# Side-chain replacements in a nanobody against an HxlR-type protein

A largely helical surface that mixes charged and nonpolar side chains poses a double problem: a binder must cover the hydrocarbon without burying charges that have no partner. The target here, an HTH hxlR-type domain-containing protein from Actinomycetes, presents such a site, with arginines and glutamates alongside valines, leucines and alanines.

Target sequence: MAESAEIVESEESCAALRSILSRVGEKWAPVVMTELVTEPRRFNELRRRLAPITQRMLTATLRGLESDGLITRTVHPTVPPQVEYGLTDAGRELLAILSGVARWTDRHLDAIHTARQASRGR

Starting nanobody (VHH) sequence: EVKLVESGGGLVQPGGSLRLSCAASGFTSSIHSMGWYRQTPGKQRDLVADILNNGVTKYGDSVKGRFTISRDNTKNTVYLQMNSLKPEDTAVYYCAALFLLLPGELYWGQGTQVTVSS

Predicted complex (target, then binder):
């Protein structure tokens, strides 16, 4: 309880929180994380499986997820080198938290809809 | 609640065929993938095949060329056509599904027994 309040109170913690929320709100970030739930995967496998994602978009999504510590990037010393992406413990935990947000949203969808329509009419 | 119901298992002679089916219901999120895993006693569940919502498939090495996964888009149902069955294919076969924006884990059916013996 106190530990969680301390984390949210600092400007750095608030900025980190907002950054993570922005990341997981992107179209492809949770999709890429979901594809990594069962096993690590290589770039070309991810691109094939997640069509129609473009190479540019997949690269940007993986880079962002890696920079936030939600996935790992491992280079295997083969010829040619093989790069493999995997989900971190933090990434798995975040997906579980996001499922709660999704369930909350679903439970309140009618009320959200009504509030949004009322706001537009003003 | 998500529910996965398998059918089509049974006893078959080597070289024979079976077709498994799995119907999904009770979900409120998009299906990311569905597939089949199998388990023999004392071992972990191994991927047999999966199919993503965009139609892309993957097969375990031991079943390539013999098994085919497919999907009926109108019924939220996946099928596993198993041809040229071998005694080594004997296992409990589980339907599995992965959903976008749910706990980030596979959902499992109850399993169906496939036995290949003379």
């Amino acid at each position: 309880m106190a530990e969680s309040a301390e984390i949210v109170e600092s400007e750095e913690s608030c900025a980190a929180l907002r950054s993570i929320l922005s990341r997981v709100g992107e179209k492809w970030a949770p999709v890429v994380m979901t594809e990594l739930v069962t096993e690590p995967r290589r770039f070309n496998e991810l691109r094939r499986r997640l069509a129609p994602i473009t190479q540019r978009m997949l690269t940007a999504t993986l880079r962002g997820l890696e920079s936030d510590g939600l996935i790992t990037r491992t280079v295997h010393p083969t010829v040619p080198p093989q790069v493999e992406y995997g989900l971190t413990d933090a990434g798995r935990e975040l997906l579980a938290i996001l499922s709660g947000v999704a369930r909350w949203t679903d439970r309140h969808l009618d009320a959200i809809h009504t509030a949004r329509q009322a706001s537009r009419g003003r | 609640e998500v529910k996965l119901v398998e059918s089509g298992g049974g006893l078959v002679q080597p070289g024979g065929s079976l077709r498994l089916s799995c119907a999904a219901s009770g979900f409120t999120s998009s299906i990311h993938s569905m597939g089949w895993y199998r388990q023999t006693p004392g071992k972990q569940r191994d991927l047999v095949a999966d199919i993503l919502n965009n139609g892309v498939t993957k097969y375990g090495d031991s079943v390539k060329g013999r098994f085919t996964i497919s999907r009926d888009n109108t019924k939220n149902t996946v099928y596993l056509q198993m041809n040229s069955l071998k005694p080594e294919d004997t296992a409990v076969y589980y339907c599995a599904a992965l959903f976008l924006l749910l706990p980030g884990e596979l959902y499992w059916g109850q399993g169906t027994q496939v036995t290949v013996s003379s």

All structures and binding outcomes described here are computational estimates, and none has been measured. Residues are numbered sequentially along each chain, not by an antibody scheme. Every replacement is in the binder, and each design is made from, and compared with, the running best.

## CDR1 and the CDR2 contact surface

The first design carries T28Y/L52V. In the starting nanobody, Thr28 of CDR1 rests on target Asp106, and Leu52 of CDR2 lies against target Arg49. The pair is predicted to stabilize the complex and becomes the running best. Tyr28 packs against target Arg103 and hydrogen-bonds to it, Val52 keeps the Arg49 contact, and binder Asn54 gains a hydrogen bond to the backbone of target Arg48. Either replacement could be responsible.

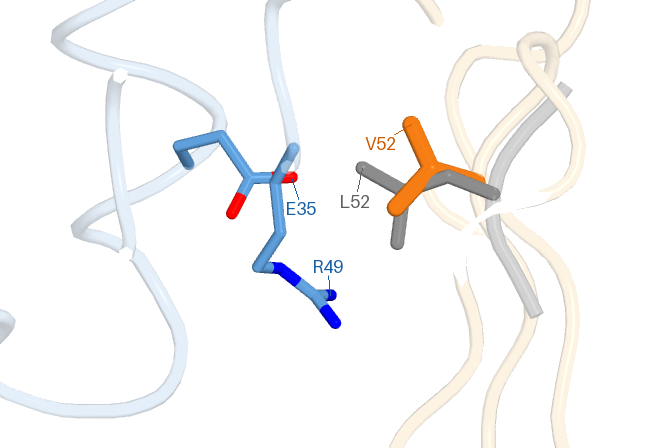
L52V is shown with the old side chain in gray, the new one in orange, and target Glu35 and Arg49 in blue. Only one of the repeated predictions is pictured each time, with dashes for its possible hydrogen bonds; the description keeps to bonds found in a majority of the models.

N54Q lengthens a CDR2 amide that hydrogen-bonds to the backbone of target Arg48, Arg49 and Ala51. The change is computed to be unfavorable and is dropped. Gln54 only grazes Arg49 and Ala51. Backbone partners have little freedom to move, so the extra methylene probably carries the amide out of register.

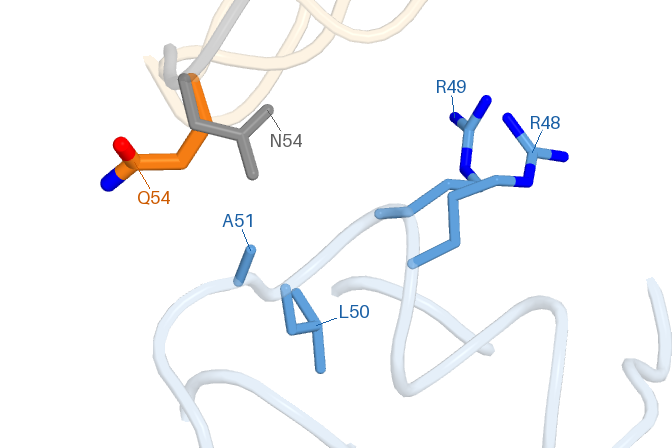
N54Q is shown beside target Arg48, Arg49, Leu50 and Ala51.

V56K puts a lysine where binder Val56 leans on target Arg49. This design is inferior by the score and is set aside. Lys56 lies along both target Arg48 and Arg49, but placing a positive charge beside two arginines likely costs more than the packing returns.

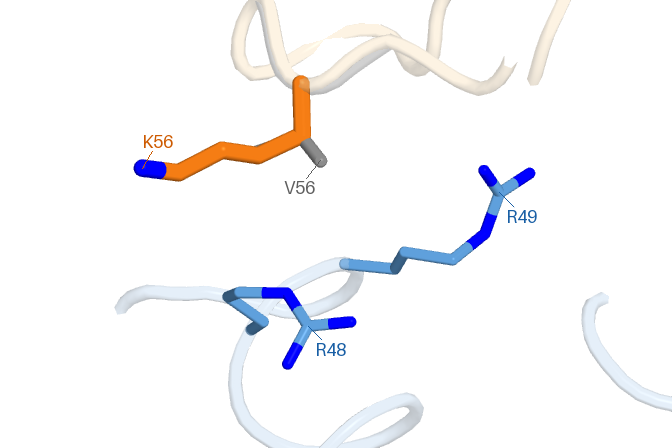
V56K is shown with target Arg48 and Arg49.

D50Q/N54L alters binder Asp50, which forms a salt bridge with target Arg49, together with the backbone-bonding Asn54. The combination is expected to hurt greatly and is discarded. No reliable pose emerges. Glutamine lacks the charge and leucine has no side-chain hydrogen bonds to offer, so both may contribute.

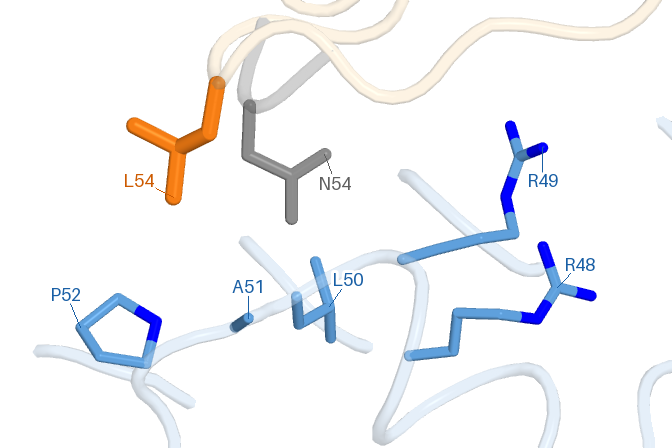
N54L is shown near target Arg48, Arg49, Ala51 and Pro52.

V52D/G104S changes binder Val52, which contacts target Arg49, and Gly104 of CDR3, which lightly brushes target Leu95 and Ala96. It is predicted to destabilize the complex severely and is not kept. The binder cannot be placed with confidence, leaving the cause open. An acid introduced near an arginine evidently does not guarantee a gain.

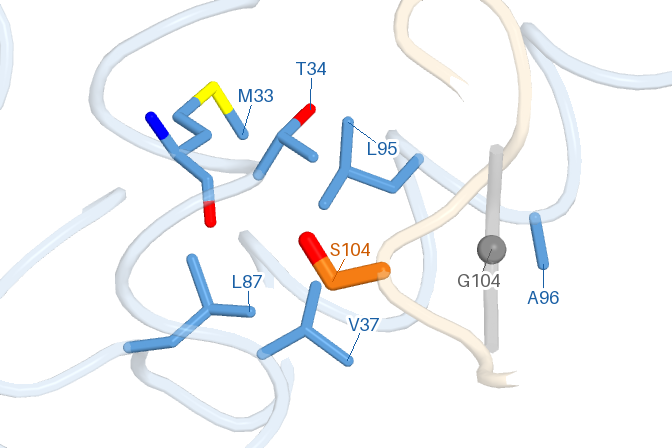
G104S is laid onto the earlier pose, near target Thr34, Val37, Leu95 and Ala96.

D50S/K58Q neutralizes two CDR2 residues. Asp50 pairs with target Arg49, while Lys58 bridges target Glu39 and Glu45 and sits near the like charge of target Arg41. The result is computed to be unfavorable, and the running best stands. Gln58 hydrogen-bonds to target Glu39, Arg41 and Arg49, but Ser50 hardly reaches Arg49. Binder His32 also loses its packing on target Glu35, and binder Asn54 its bond to target Arg48. The new hydrogen bonds apparently do not repay these losses.

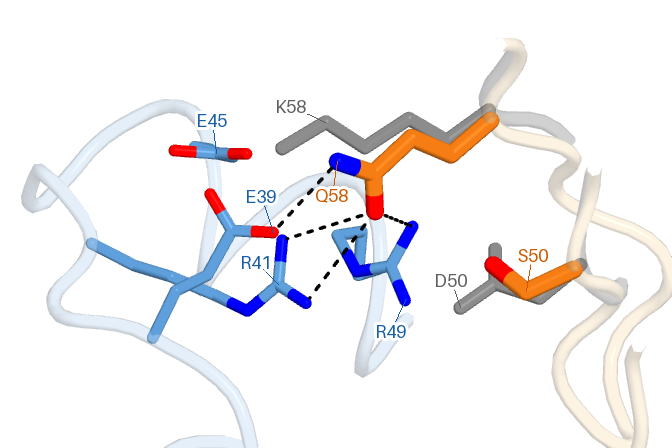
D50S and K58Q are shown among target Glu39, Arg41, Glu45 and Arg49.

D50Y alone exchanges the acidic partner of target Arg49 for an aromatic ring. By the score it is far inferior, and Asp50 stays. There is no dependable pose to inspect, but lost charge pairing, added bulk or both could account for the result.

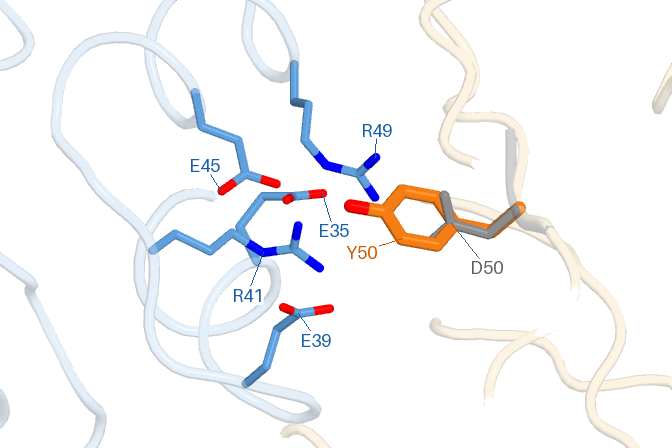
D50Y is laid onto the earlier pose, with target Glu35, Glu39, Glu45 and Arg49.

## CDR3 and the neighboring loops

L102Y replaces a CDR3 leucine that only skims target Leu95 and Ser99. The replacement is expected to help and is carried forward. Tyr102 itself makes only glancing contact with target Leu95, Ala96 and Ser99, so its direct contacts do not explain the gain.

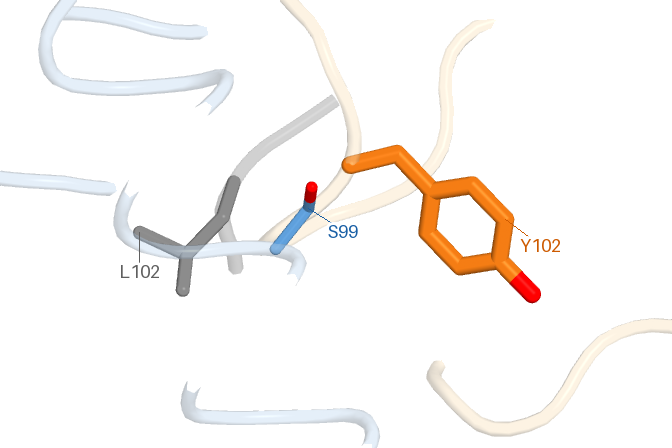
L102Y is shown by target Ser99, with the old binder laid onto the new pose.

Y28L/F99Y edits two aromatic residues. In the running best, Tyr28 now hydrogen-bonds to the backbone of target Ser99 and lies across target Ala102, Arg103 and Asp106, whereas binder Phe99 scarcely meets target Thr34. The pair is predicted to destabilize the complex and is dropped. Leu28 retains a faint contact with Asp106, Tyr99 has no steady partner, and binder Gly104 loses a backbone hydrogen bond to target Arg92. The missing Tyr28 contacts are a plausible cause, though the design does not isolate them.

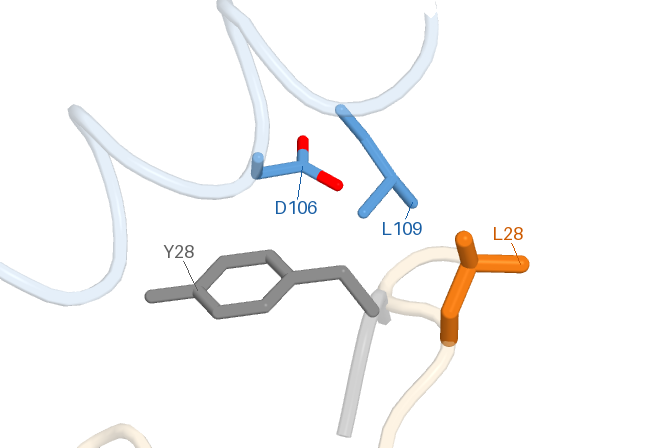
Y28L is shown by target Asp106 and Leu109, with the old binder laid onto the new pose.

V56Q substitutes a neutral amide for the CDR2 valine resting on target Arg49. The score is essentially unchanged, so Val56 stays. Gln56 contacts target Arg48 and Arg49 just as lysine does, which supports the inference that charge, more than length, is the liability in V56K.

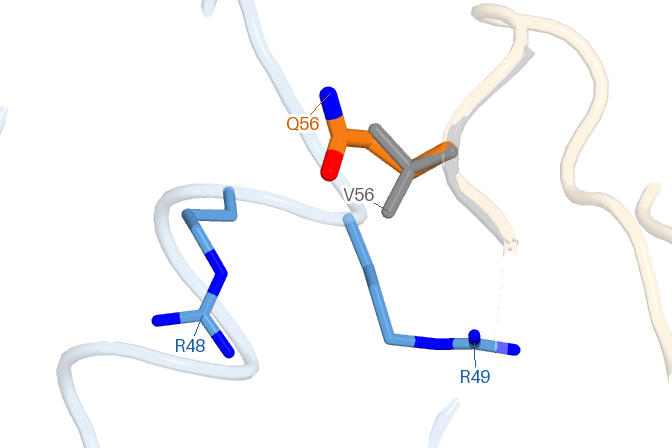
V56Q is shown with target Arg48 and Arg49.

G104A adds a methyl group to the CDR3 glycine whose backbone bonds to target Arg92. This is computed to be favorable, and Ala104 joins the running best. It nestles against target Val37, Arg92 and Leu95, although binder Asn54 gives up its bond to target Arg48. The methyl probably fills a small nonpolar space, and it may also limit the loop's flexibility.

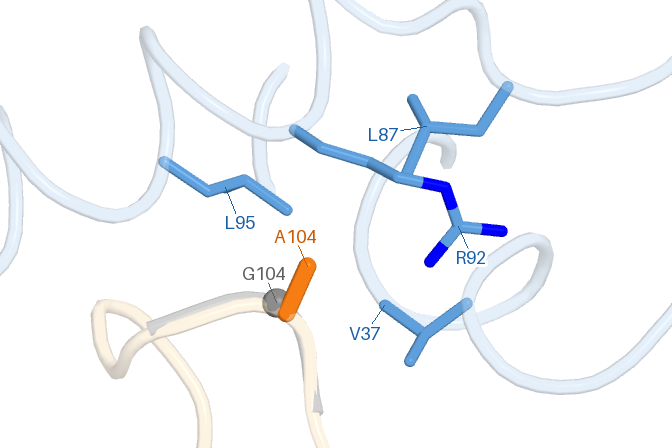
G104A is shown among target Val37, Leu87, Arg92 and Leu95.

E105V makes the adjacent binder residue, Glu105, hydrophobic where it fringes target Val37. It is expected to hurt substantially and is not adopted. Val105 touches Val37 just as lightly, so the contacts offer no explanation. An effect of the β-branched side chain on loop shape is one possibility.

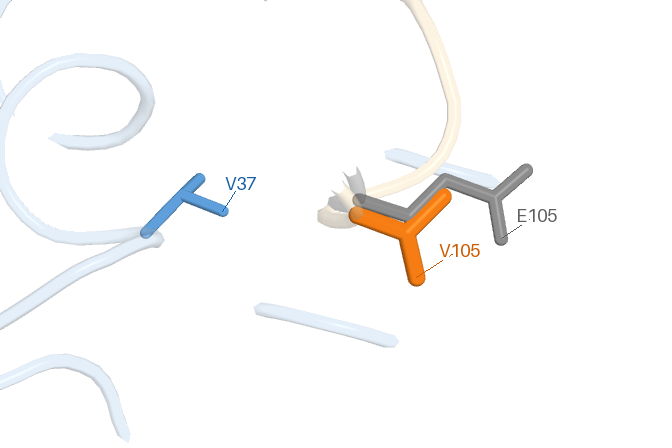
E105V is shown next to target Val37.

Y102V shrinks binder Tyr102, which lies at the edge of target Leu95 and Ser99. The design is far inferior by the score, and tyrosine is retained. Val102 makes the same slight contacts, but binder Tyr28 loses its bond to target Ser99 and its packing on target Ala102 and Asp106. Tyr102 may therefore act indirectly, by helping to seat CDR1.

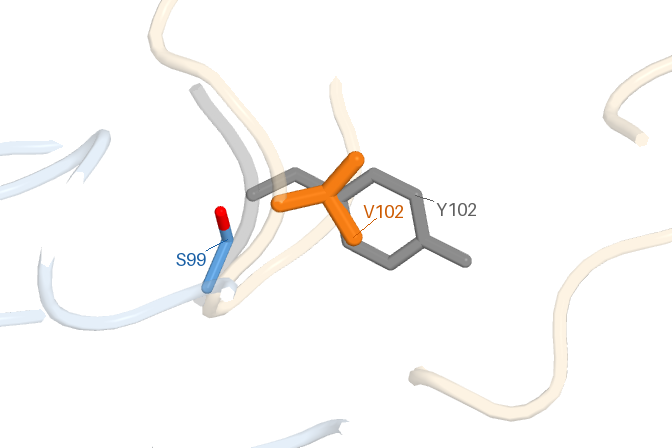
Y102V is shown next to target Ser99.

K58H replaces the CDR2 lysine that pairs with target Glu39 and Glu45 near target Arg41. It is predicted to make little difference, and Lys58 remains. His58 only brushes target Arg48 and Arg49, and binder His32 no longer packs against target Glu35. The lysine's salt bridges seem to bring little net benefit, perhaps because repulsion from Arg41 offsets them.

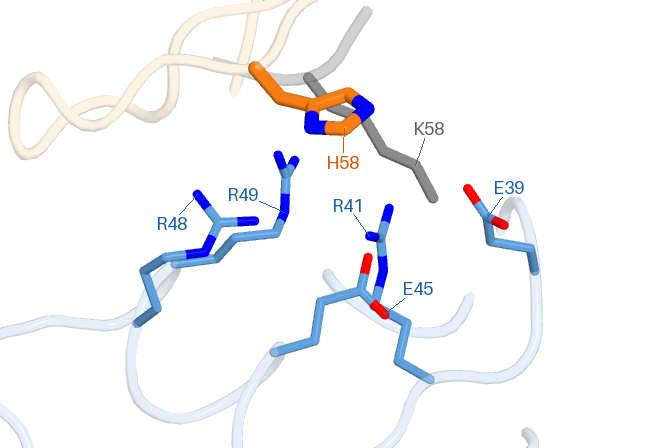
K58H is shown with target Glu39, Arg41, Glu45, Arg48 and Arg49.

## CDR3 along the target helices

A104Y places a large ring where binder Ala104 meets target Val37, Arg92 and Leu95. It is computed to be strongly unfavorable and is discarded. The pose shifts, with Tyr104 lying on target Pro30, Leu95 and Leu98, while binder Tyr28 loses its interactions with target Ser99, Ala102 and Arg103. A space that suits a methyl group appears unable to take a ring without displacing the binder.

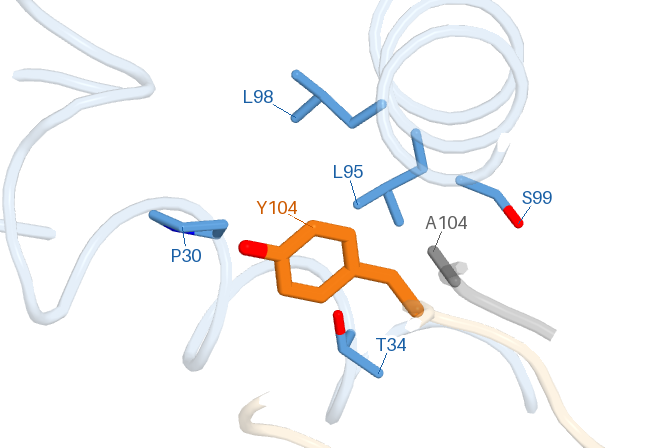
A104Y is shown near target Pro30, Leu95 and Leu98, with the old binder laid onto the new pose.

Y102L restores the starting leucine in place of the tyrosine that skirts target Leu95 and Ser99. The reversion is predicted to destabilize the complex greatly and is dropped. Leu102 has the same marginal contacts, yet binder Tyr28 again loses its bond to target Ser99. Binder Leu100 also comes off target Pro30, and binder Leu101 off target Ala102, consistent with Tyr102 organizing the residues around it.

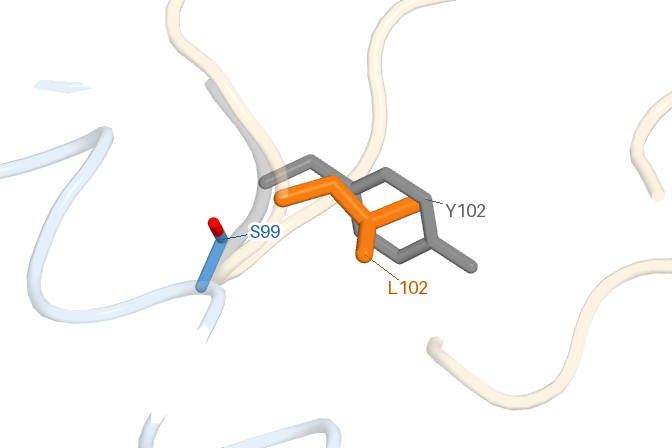
Y102L is shown next to target Ser99.

Y102F removes only the hydroxyl from that same lightly touching tyrosine. This is expected to hurt badly, so Tyr102 stays. Phe102 settles on target Ala102, while binder Tyr28 loses its packing there and on target Arg103, along with its bond to target Ser99. The hydroxyl appears to matter, perhaps by orienting the ring, although it has no evident bonding partner on the target.

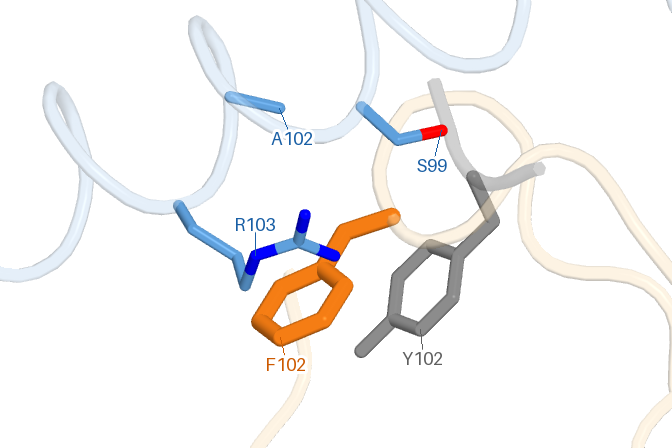
Y102F is shown with target Ser99, Ala102 and Arg103.

L101T/E105I changes binder Leu101, which covers target Pro30 and Ala102, and binder Glu105, at the margin of target Val37. The design is computed to be highly unfavorable and is set aside. Thr101 holds no steady contact, Ile105 grazes target Ser99, and the binder shifts. Its framework Tyr37 now bonds to target Thr38, but its Tyr28 loses hold of target Ser99, Ala102 and Arg103. Lost leucine packing may contribute, although E105V suggests that the replacement at 105 could suffice.

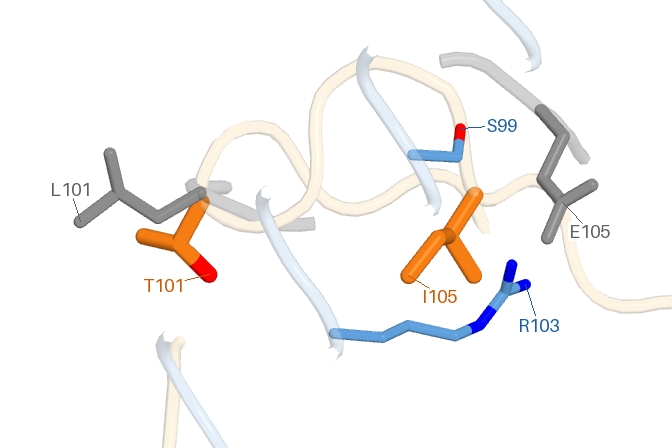
L101T and E105I are shown by target Ser99 and Arg103, with the old binder laid onto the new pose.

L101I/L106V introduces β-branched residues for binder Leu101, on target Pro30 and Ala102, and binder Leu106, on target Thr38. The pair is far inferior by the score and is not kept. Ile101 retains only Ala102, and Val106 scarcely reaches target Val37 and Thr38. Binder Leu100 also loses target Pro30, and binder Tyr28 loses target Ser99 and Ala102. Shape and reach seem to matter beyond hydrophobicity, though the two replacements cannot be separated.

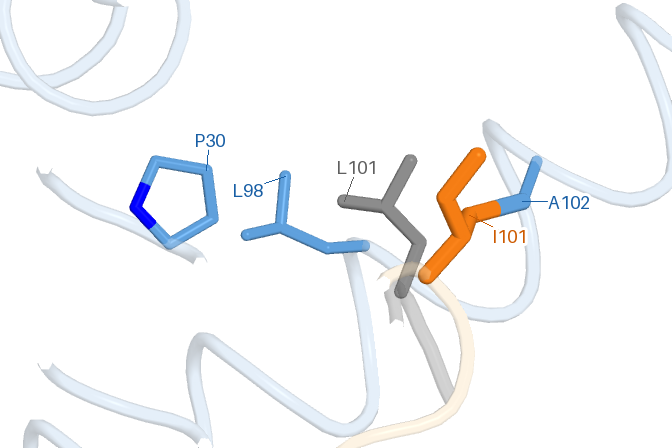
L101I is shown with target Pro30, Leu98 and Ala102.

## The whole interface

The overall best design carries T28Y/L52V/L102Y/G104A. It is far superior to the starting nanobody by the score, and its interface is predicted with confidence.

Final sequence: EVKLVESGGGLVQPGGSLRLSCAASGFYSSIHSMGWYRQTPGKQRDLVADIVNNGVTKYGDSVKGRFTISRDNTKNTVYLQMNSLKPEDTAVYYCAALFLLYPAELYWGQGTQVTVSS

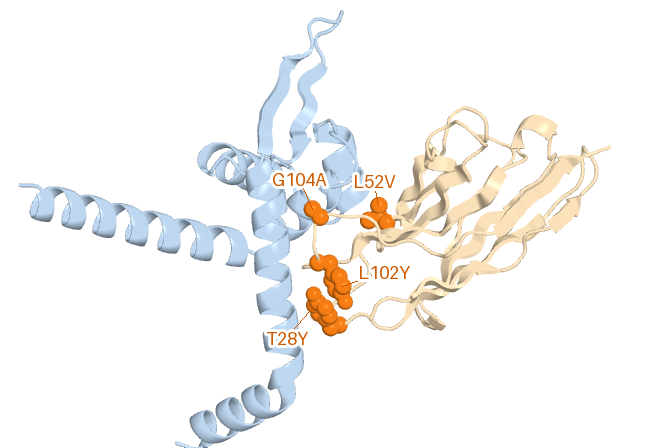
The final complex shows the target in pale blue and the binder in pale orange, with side chains that differ from the start as orange spheres.

Around target Arg49, the predictions favor a CDR2 with an acid at 50, the short amide of asparagine at 54, and a compact nonpolar residue at 52, although valine there is supported only jointly with Tyr28. Binder position 56 accepts valine or glutamine, and 58 accepts lysine or histidine.

Along the target helix bearing Ser99 and Ala102, they favor binder tyrosines at 28 and 102, the first for direct contact and the second apparently for support. Over the target surface from Pro30 to Thr38, the favored binder keeps leucines at 98, 100, 101 and 106, with its His32 bonded to target Glu35, though positions 32, 98 and 100 are untested. Alanine is preferred at binder position 104, and glutamate at 105 despite its minimal contact.

In the binder, the predictions argue against losing the acid at 50, lengthening the amide at 54, adding positive charge at 56, removing the hydroxyl at 102, placing a large ring at 104, and introducing the β-branched residues tried in CDR3.